Shaping a helical minibinder against a 4Fe-4S dicluster domain

How does a small helical protein grip a surface made largely of loops, where cysteines and backbone groups lie among nonpolar side chains and an arginine? That is the problem posed by this site on a bacterial 4Fe-4S dicluster domain-containing protein. Nothing here is measured in a laboratory: the structures and the effect of each mutation are computed predictions.

Target sequence: MAFHLVVIRENCSGCRACQLACSQAHGAGFDPSRSRLFVRKDDVAGCDCPVVCRSCVDAACVGACPTAALTQTQQGWLSLDEASCIKCGACVQACPHDALRLDPSSRTPLACDGCDGSPACVAACVTGALEVRL

Starting binder, 67 residues: SHYMEELKKKAIKIAKAFKSGTISKTDIKILEDGIKELEKNPYDKELIEIIYNIKDTLKRQYKLLNQ

Predicted structure:
């Protein structure tokens, strides 16, 4: 079965512990700007919502990558070869969920890699707004 | 600052401990006291707000578990 992060929007408190945990797990320190997911304020719904990579069946971001630097693994998460990335941002523009952002320093995509099957964001989410489905 | 980084580390450690069922009132008080100290010199409002909201969320979840 493919790996999927599931968002249970109604459970999100907006605390952003997930962003701190994600950036730390990827060696960026506790820096929410370098997290591979983020919490967006939804003024229409009156709540906050985690925005995550959805492990799409037809990953538009992968299809948009001109050098194949961004690929999708068999487990469903993304993998980035930084050496091949030309920093064009096409993957960010292609994502229908607006789930990708560029790292402010390296200008490469902050692509969720599933934390090799043990997502730090889920581990830090005390309300159960983030879960993993296999 | 070093103090801010240590408090962020504690907040995430406590959040993970909550998921495994090992949180206490003492853990929540550590965050409350740390926030009070940061508010004396609030030079990073975004990060203080994140820590405050983590503490507030933990406090609510702790109350729900003890109903």
């Amino acid at each position: 079965m493919a790996f999927h992060l599931v968002v249970i929007r109604e459970n999100c408190s907006g605390c952003r512990a997930c962003q701190l945990a994600c950036s730390q797990a990827h060696g960026a320190g506790f820096d929410p700007s370098r997290s591979r997911l983020f919490v967006r304020k939804d003024d229409v719904a009156g709540c906050d919502c985690p925005v995550v990579c959805r492990s799409c069946v037809d990953a538009a971001c992968v299809g948009a990558c001109p050098t194949a630097a961004l690929t999708q693994t068999q487990q469903g998460w993304l993998s980035l070869d930084e050496a091949s990335c030309i920093k064009c941002g096409a993957c960010v523009q292609a994502c229908p969920h607006d789930a990708l952002r560029l790292d402010p320093s390296s200008r490469t995509p902050l692509a969720c890699d599933g934390c090799d099957g043990s997502p730090a964001c889920v581990a830090a989410c005390v309300t159960g707004a983030l879960e993993v489905r296999l | 600052s070093h103090y801010m980084e240590e408090l962020k580390k504690k907040a995430i450690k406590i959040a993970k401990a909550f998921k495994s069922g090992t949180i206490s009132k003492t853990d929540i008080k550590i965050l409350e006291d740390g926030i009070k100290e940061l508010e004396k010199n609030p030079y990073d409002k975004e990060l203080i707000e994140i820590i405050y909201n983590i503490k507030d969320t933990l406090k609510r979840q702790y109350k729900l578990l003890n109903q």

The binder meets the target with helices 1 and 3. Each round mutates the best design so far, called the template, and is compared with it.

Does p.Ile12Asn make a stronger binder, a weaker one, or no difference? A far weaker one, by prediction. Ile12 on helix 1 rests against the target's Ala17, Leu20 and Phe30, whereas asparagine finds no lasting partner. The binder shifts, and its Lys8 and Lys19 lose their hydrogen bonds to the target backbone. A polar amide is probably a poor match for this nonpolar patch.

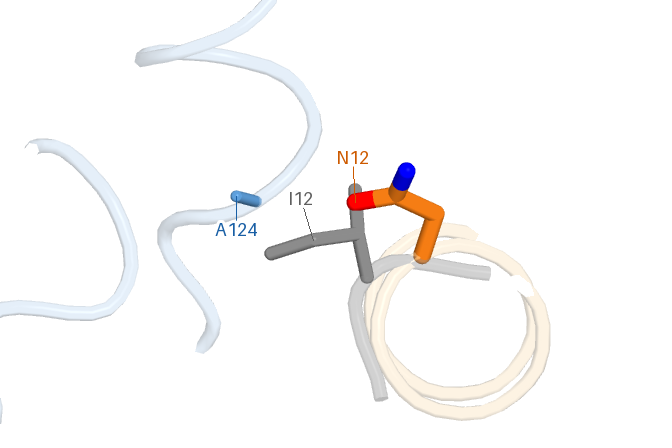
The p.Ile12Asn site near target Ala124, with the old binder laid onto the new pose, the old side chain gray, the new one orange and the target blue. These views use one predicted model apiece and draw its polar contacts as dashes; the text goes by what most predictions agree on, which may be fewer bonds.

Is p.Ile54His deleterious to binding? Yes, it is predicted to be severely so. Ile54 on helix 3 fits against the target's Cys15 and Ala17; with histidine, the binder cannot be placed with confidence. The wider, more polar ring may not fit beside these small residues.

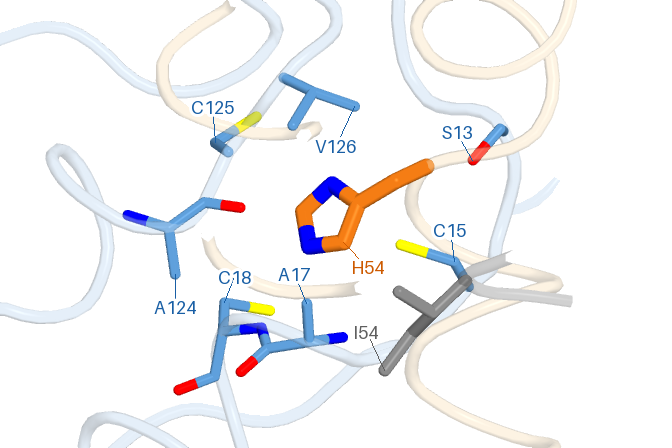
The p.Ile54His variant laid onto the template's pose, near target Cys15, Ala17 and Val126.

What happens to binding if p.Asn53Tyr is introduced? Predicted binding falls sharply. Asn53 on helix 3 lies against the target's Cys15, and the tyrosine variant has no reliable docking arrangement. One plausible reading is that this target loop leaves too little room for an aromatic ring.

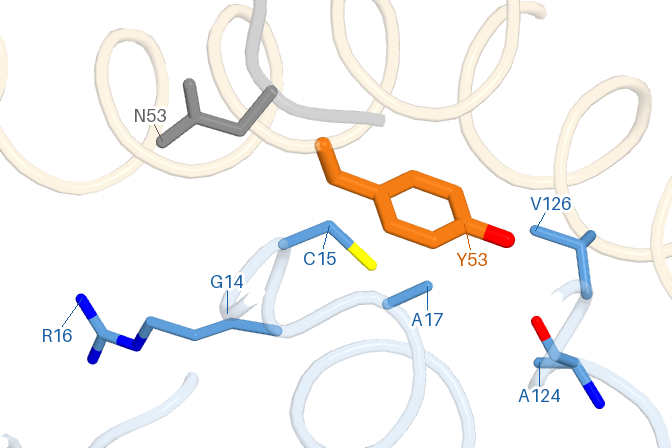
The p.Asn53Tyr variant laid onto the template's pose, near target Gly14, Cys15 and Arg16.

Does p.Ile14Leu leave binding unchanged? No, predicted binding goes up. Neither residue at this helix 1 position keeps in touch with the target, so contacts do not explain the gain. Leucine generally suits a helix better than the beta-branched isoleucine and may steady the fold. The mutation joins the template.

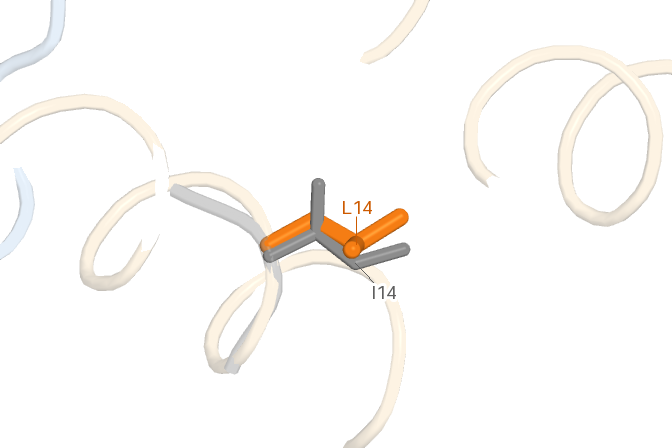
The p.Ile14Leu site, with no target residue close enough to draw.

What is the predicted effect of p.Leu65Lys on binding? Positive. Position 65, near the end of helix 3, has no steady target contact before or after. Elsewhere, binder Lys19 recovers the packing against target Cys125 seen in the starting design. Lysine may suit a solvent-facing helix end better than leucine, though that is an inference. This mutation is also carried forward.

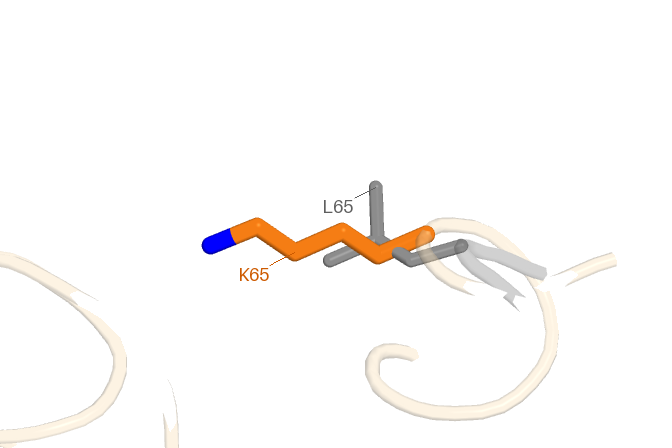
The p.Leu65Lys site, with no target residue within drawing range.

Do p.Lys10Leu, p.Leu47Asp and p.Ile51Leu together make a stronger binder, a weaker one, or no difference? A stronger one, as modelled. Position 10 on helix 1 and position 51 on helix 3 hold no lasting target contact in either form. On helix 3, Leu47 presses against target Pro32, which aspartate only grazes, while binder Gln61 gains contact with target Val126. The benefit may arise within the binder, and no single mutation can take the credit. All three enter the template.

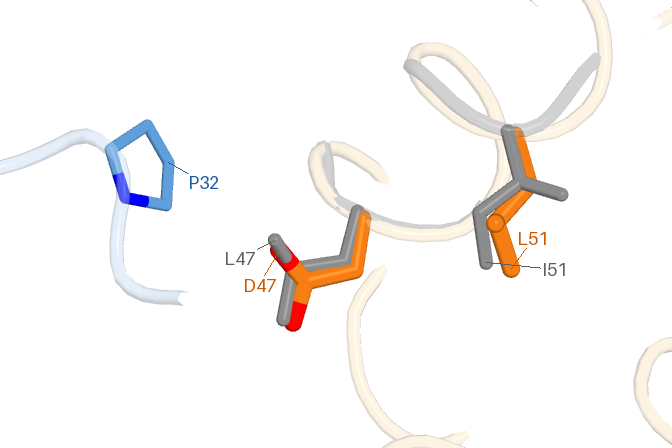
The p.Leu47Asp and p.Ile51Leu sites, with target Pro32.

Is p.Lys8Met deleterious to binding? No, it is predicted to be about neutral. Lys8 on helix 1 lies along the target's Leu20 and Phe30 and hydrogen-bonds to the Phe30 backbone. Methionine keeps both packing partners but loses that bond. Meanwhile, binder Lys19 gains a hydrogen bond to the backbone of target Val122 and stops packing against Cys125. A long, flexible side chain seems an adequate substitute, but without a gain the template keeps lysine.

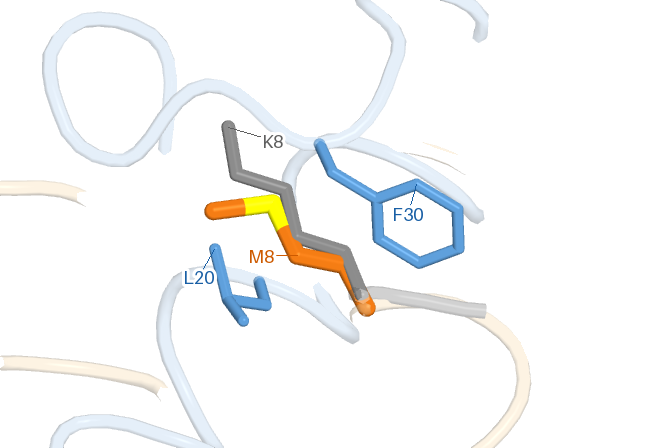
The p.Lys8Met site, with target Leu20 and Phe30.

What happens to binding with p.Lys8Leu? It is predicted to decrease. Leucine still meets target Phe30 but loses Leu20 and the backbone hydrogen bond. Packing also lapses between binder Lys19 and target Cys125, and between binder Gln61 and target Val126. Since methionine manages without the hydrogen bond, leucine's shorter, branched shape is the likelier problem.

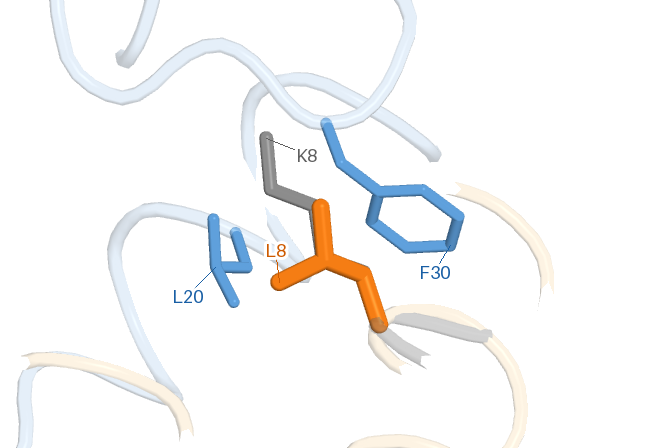
The p.Lys8Leu site, with target Leu20 and Phe30.

Does p.Ala11Ser leave binding unchanged? No, computed binding goes down. Ala11 on helix 1 has no steady target partner, while serine hydrogen-bonds to target Gln24 in a shifted pose. Binder Leu7 now reaches target Phe30, and binder Phe18 reaches target Ala17 and Ala124, but binder Lys8 loses both its packing and its hydrogen bond. The new contacts apparently fail to repay what the shift costs.

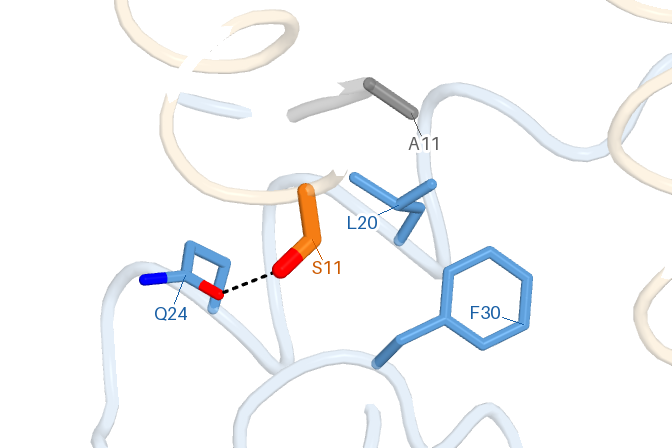
The p.Ala11Ser site, with the old binder laid onto the new pose, near target Leu20, Gln24 and Phe30.

What is the predicted effect of p.Thr57Trp on binding, in brief? Strongly negative. Thr57 on helix 3 hydrogen-bonds to the target's Ser13 and nestles against both Ser13 and Val126. With tryptophan, no dependable pose emerges. Threonine offers a hydroxyl and a methyl group to a partly polar, partly nonpolar spot, where an indole is probably too large.

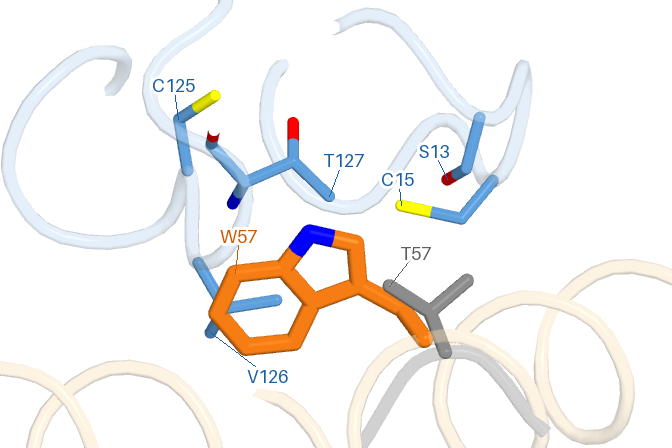
The p.Thr57Trp variant laid onto the template's pose, near target Ser13, Cys15 and Val126.

Does p.Lys8Val belong under stronger binder, weaker binder or no change? Weaker binder, by prediction. Valine retains contact with the target's Leu20 and Phe30 but cannot make lysine's hydrogen bond. Methionine has the same partners without the penalty, so these contacts alone do not explain the drop. Together, the variants suggest that this position prefers a long, unbranched side chain.

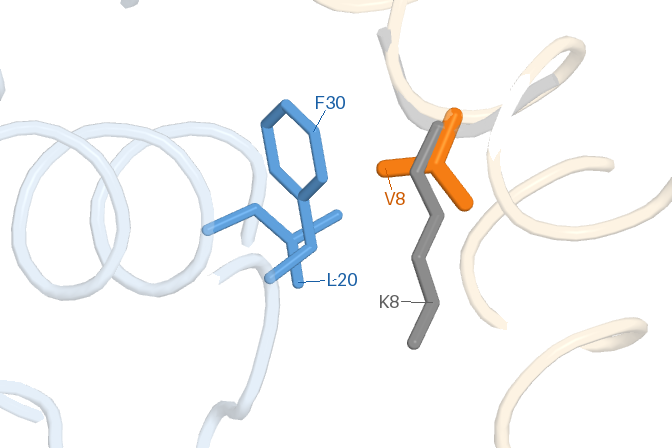
The p.Lys8Val site, with target Leu20 and Phe30.

Is the combination of p.Lys19Trp, p.Ile50Gln and p.Thr57Val deleterious? Yes, the predicted loss of binding is large. In the template, Lys19 on helix 1 hydrogen-bonds to the backbone of target Cys125 and lies against Cys125 and Val126. On helix 3, Ile50 touches the target's Arg16, Leu20 and Pro32, and Thr57 bonds to target Ser13. The variant cannot be confidently positioned. Added bulk at 19, polarity at 50 and the missing hydroxyl at 57 could each contribute, but their effects cannot be separated.

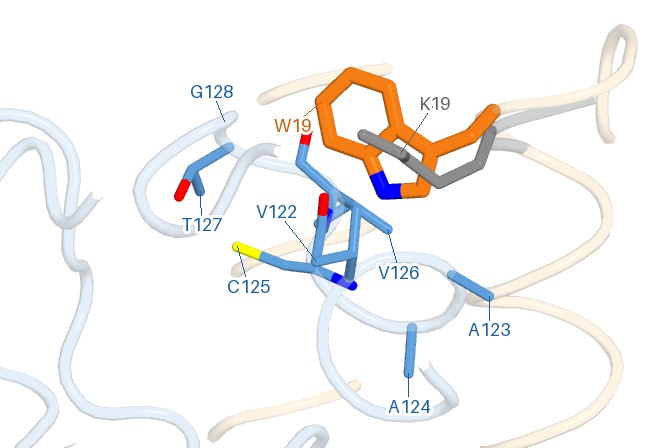
The p.Lys19Trp site, with the variant laid onto the template's pose, near target Ala123, Cys125 and Val126.

What happens to binding if p.Glu5Met is introduced? Predicted binding stays about where it is. Glu5 on helix 1 only brushes target Phe30, and methionine does no more. The position seems too peripheral for a nonpolar side chain to help, and the template stands.

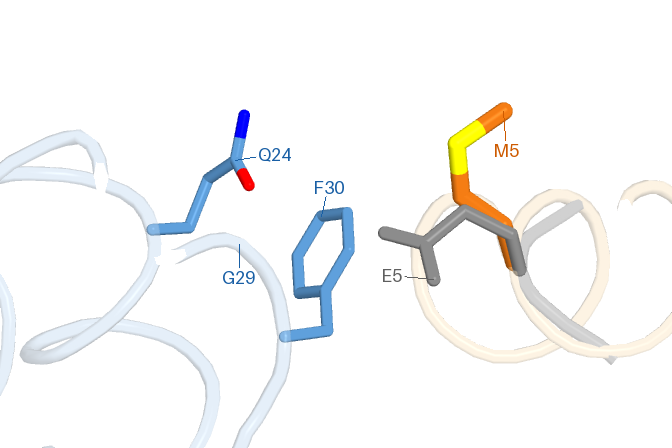
The p.Glu5Met site, with target Gln24, Gly29 and Phe30.

Does p.Lys9His leave binding unchanged? Yes, essentially, in the prediction. Lysine and histidine at this helix 1 position both lean on target Phe30, suggesting that either a carbon chain or a ring can supply the contact. The template keeps Lys9.

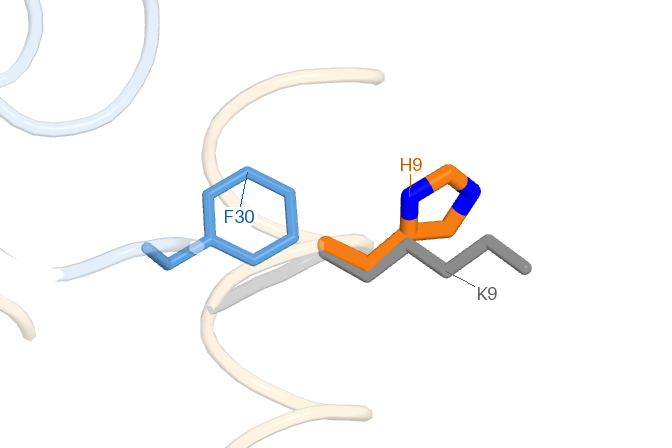
The p.Lys9His site, with target Phe30.

What is the predicted effect of p.Tyr3Phe, p.Glu5Arg and p.Lys9Leu together? Neutral. All lie on helix 1, where position 3 has no stable target contact with either ring. Arg5 settles against target Phe30, which glutamate only skims, and Leu9 preserves lysine's contact with the same ring. Extra packing at this edge appears to add little, although opposing effects could cancel. None is carried forward.

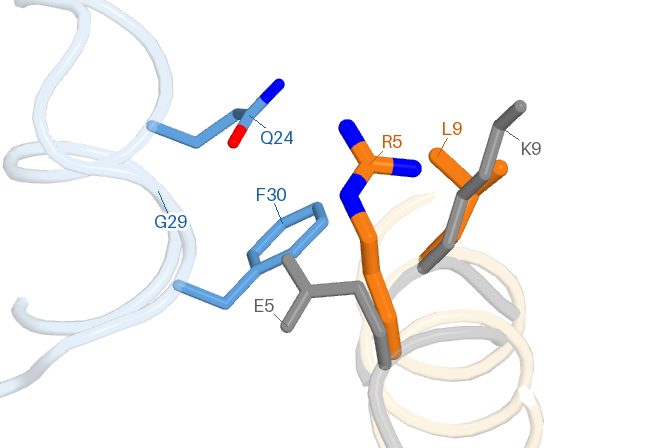
The p.Glu5Arg and p.Lys9Leu sites, with target Gln24, Gly29 and Phe30.

Do p.Lys19Asp, p.Asn53Asp and p.Ile54Met make a stronger binder, a weaker one, or no difference? A far weaker one, as computed. Asp19 loses lysine's hold on the target's Cys125 and Val126. Position 53 trades target Cys15 for a salt bridge with target Lys41, and position 54 moves from the target's Cys15 and Ala17 to Arg16 and Leu20. Binder Ile12 also loses target Leu20. The salt bridge apparently cannot offset the lost contacts, though no single mutation can be blamed.

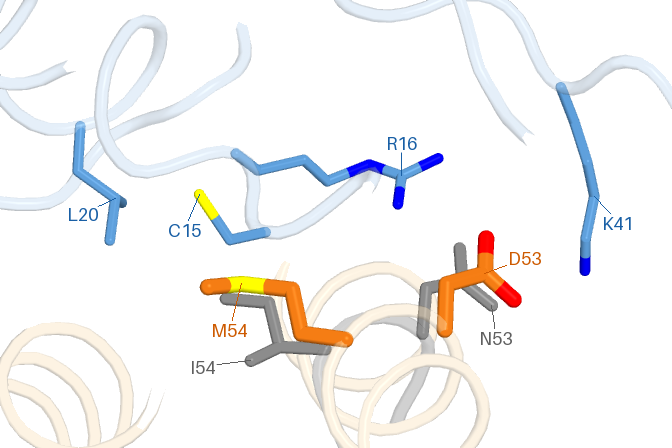
The p.Ile54Met and p.Asn53Asp sites, with the old binder laid onto the new pose, near target Cys15, Arg16, Leu20 and Lys41.

The best design overall carries p.Lys10Leu, p.Ile14Leu, p.Leu47Asp, p.Ile51Leu and p.Leu65Lys. It is predicted to bind far better than the starting design, and its interface is modelled with confidence.

Final sequence: SHYMEELKKLAIKLAKAFKSGTISKTDIKILEDGIKELEKNPYDKEDIEILYNIKDTLKRQYKLKNQ

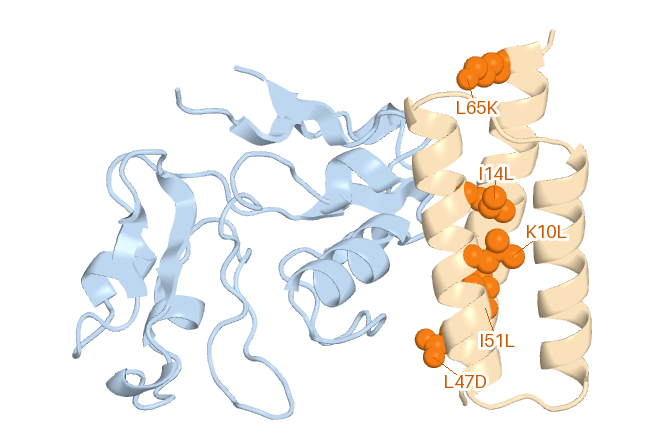
The whole final complex, with the target pale blue, the binder pale orange and side chains that differ from the start as orange spheres.

For this target, the predictions favor a compact, nonpolar center: binder Ile12 against the target's Ala17, Leu20 and Phe30, and binder Ile54 against its Cys15 and Ala17. Beside these they favor small polar side chains, with Asn53 on target Cys15 and Thr57 bonding to target Ser13. Binder position 8 does best with a long, unbranched residue such as lysine or methionine. The final interface also retains binder Ile50 against target Arg16, Leu20 and Pro32, binder Lys19 bonded to the target's Cys125 backbone, and binder Glu46 paired with target Arg16, although none of the three is tested alone.

The predictions disfavor polar replacements at binder positions 12 and 54, large aromatic rings at 53 and 57, branched side chains at 8, and serine at 11. Positions 5 and 9 tolerate the changes tried without rewarding them. The predicted gains come from mutations mostly outside the contact surface, so the favored approach is to preserve the central contacts and refine the helices that support them.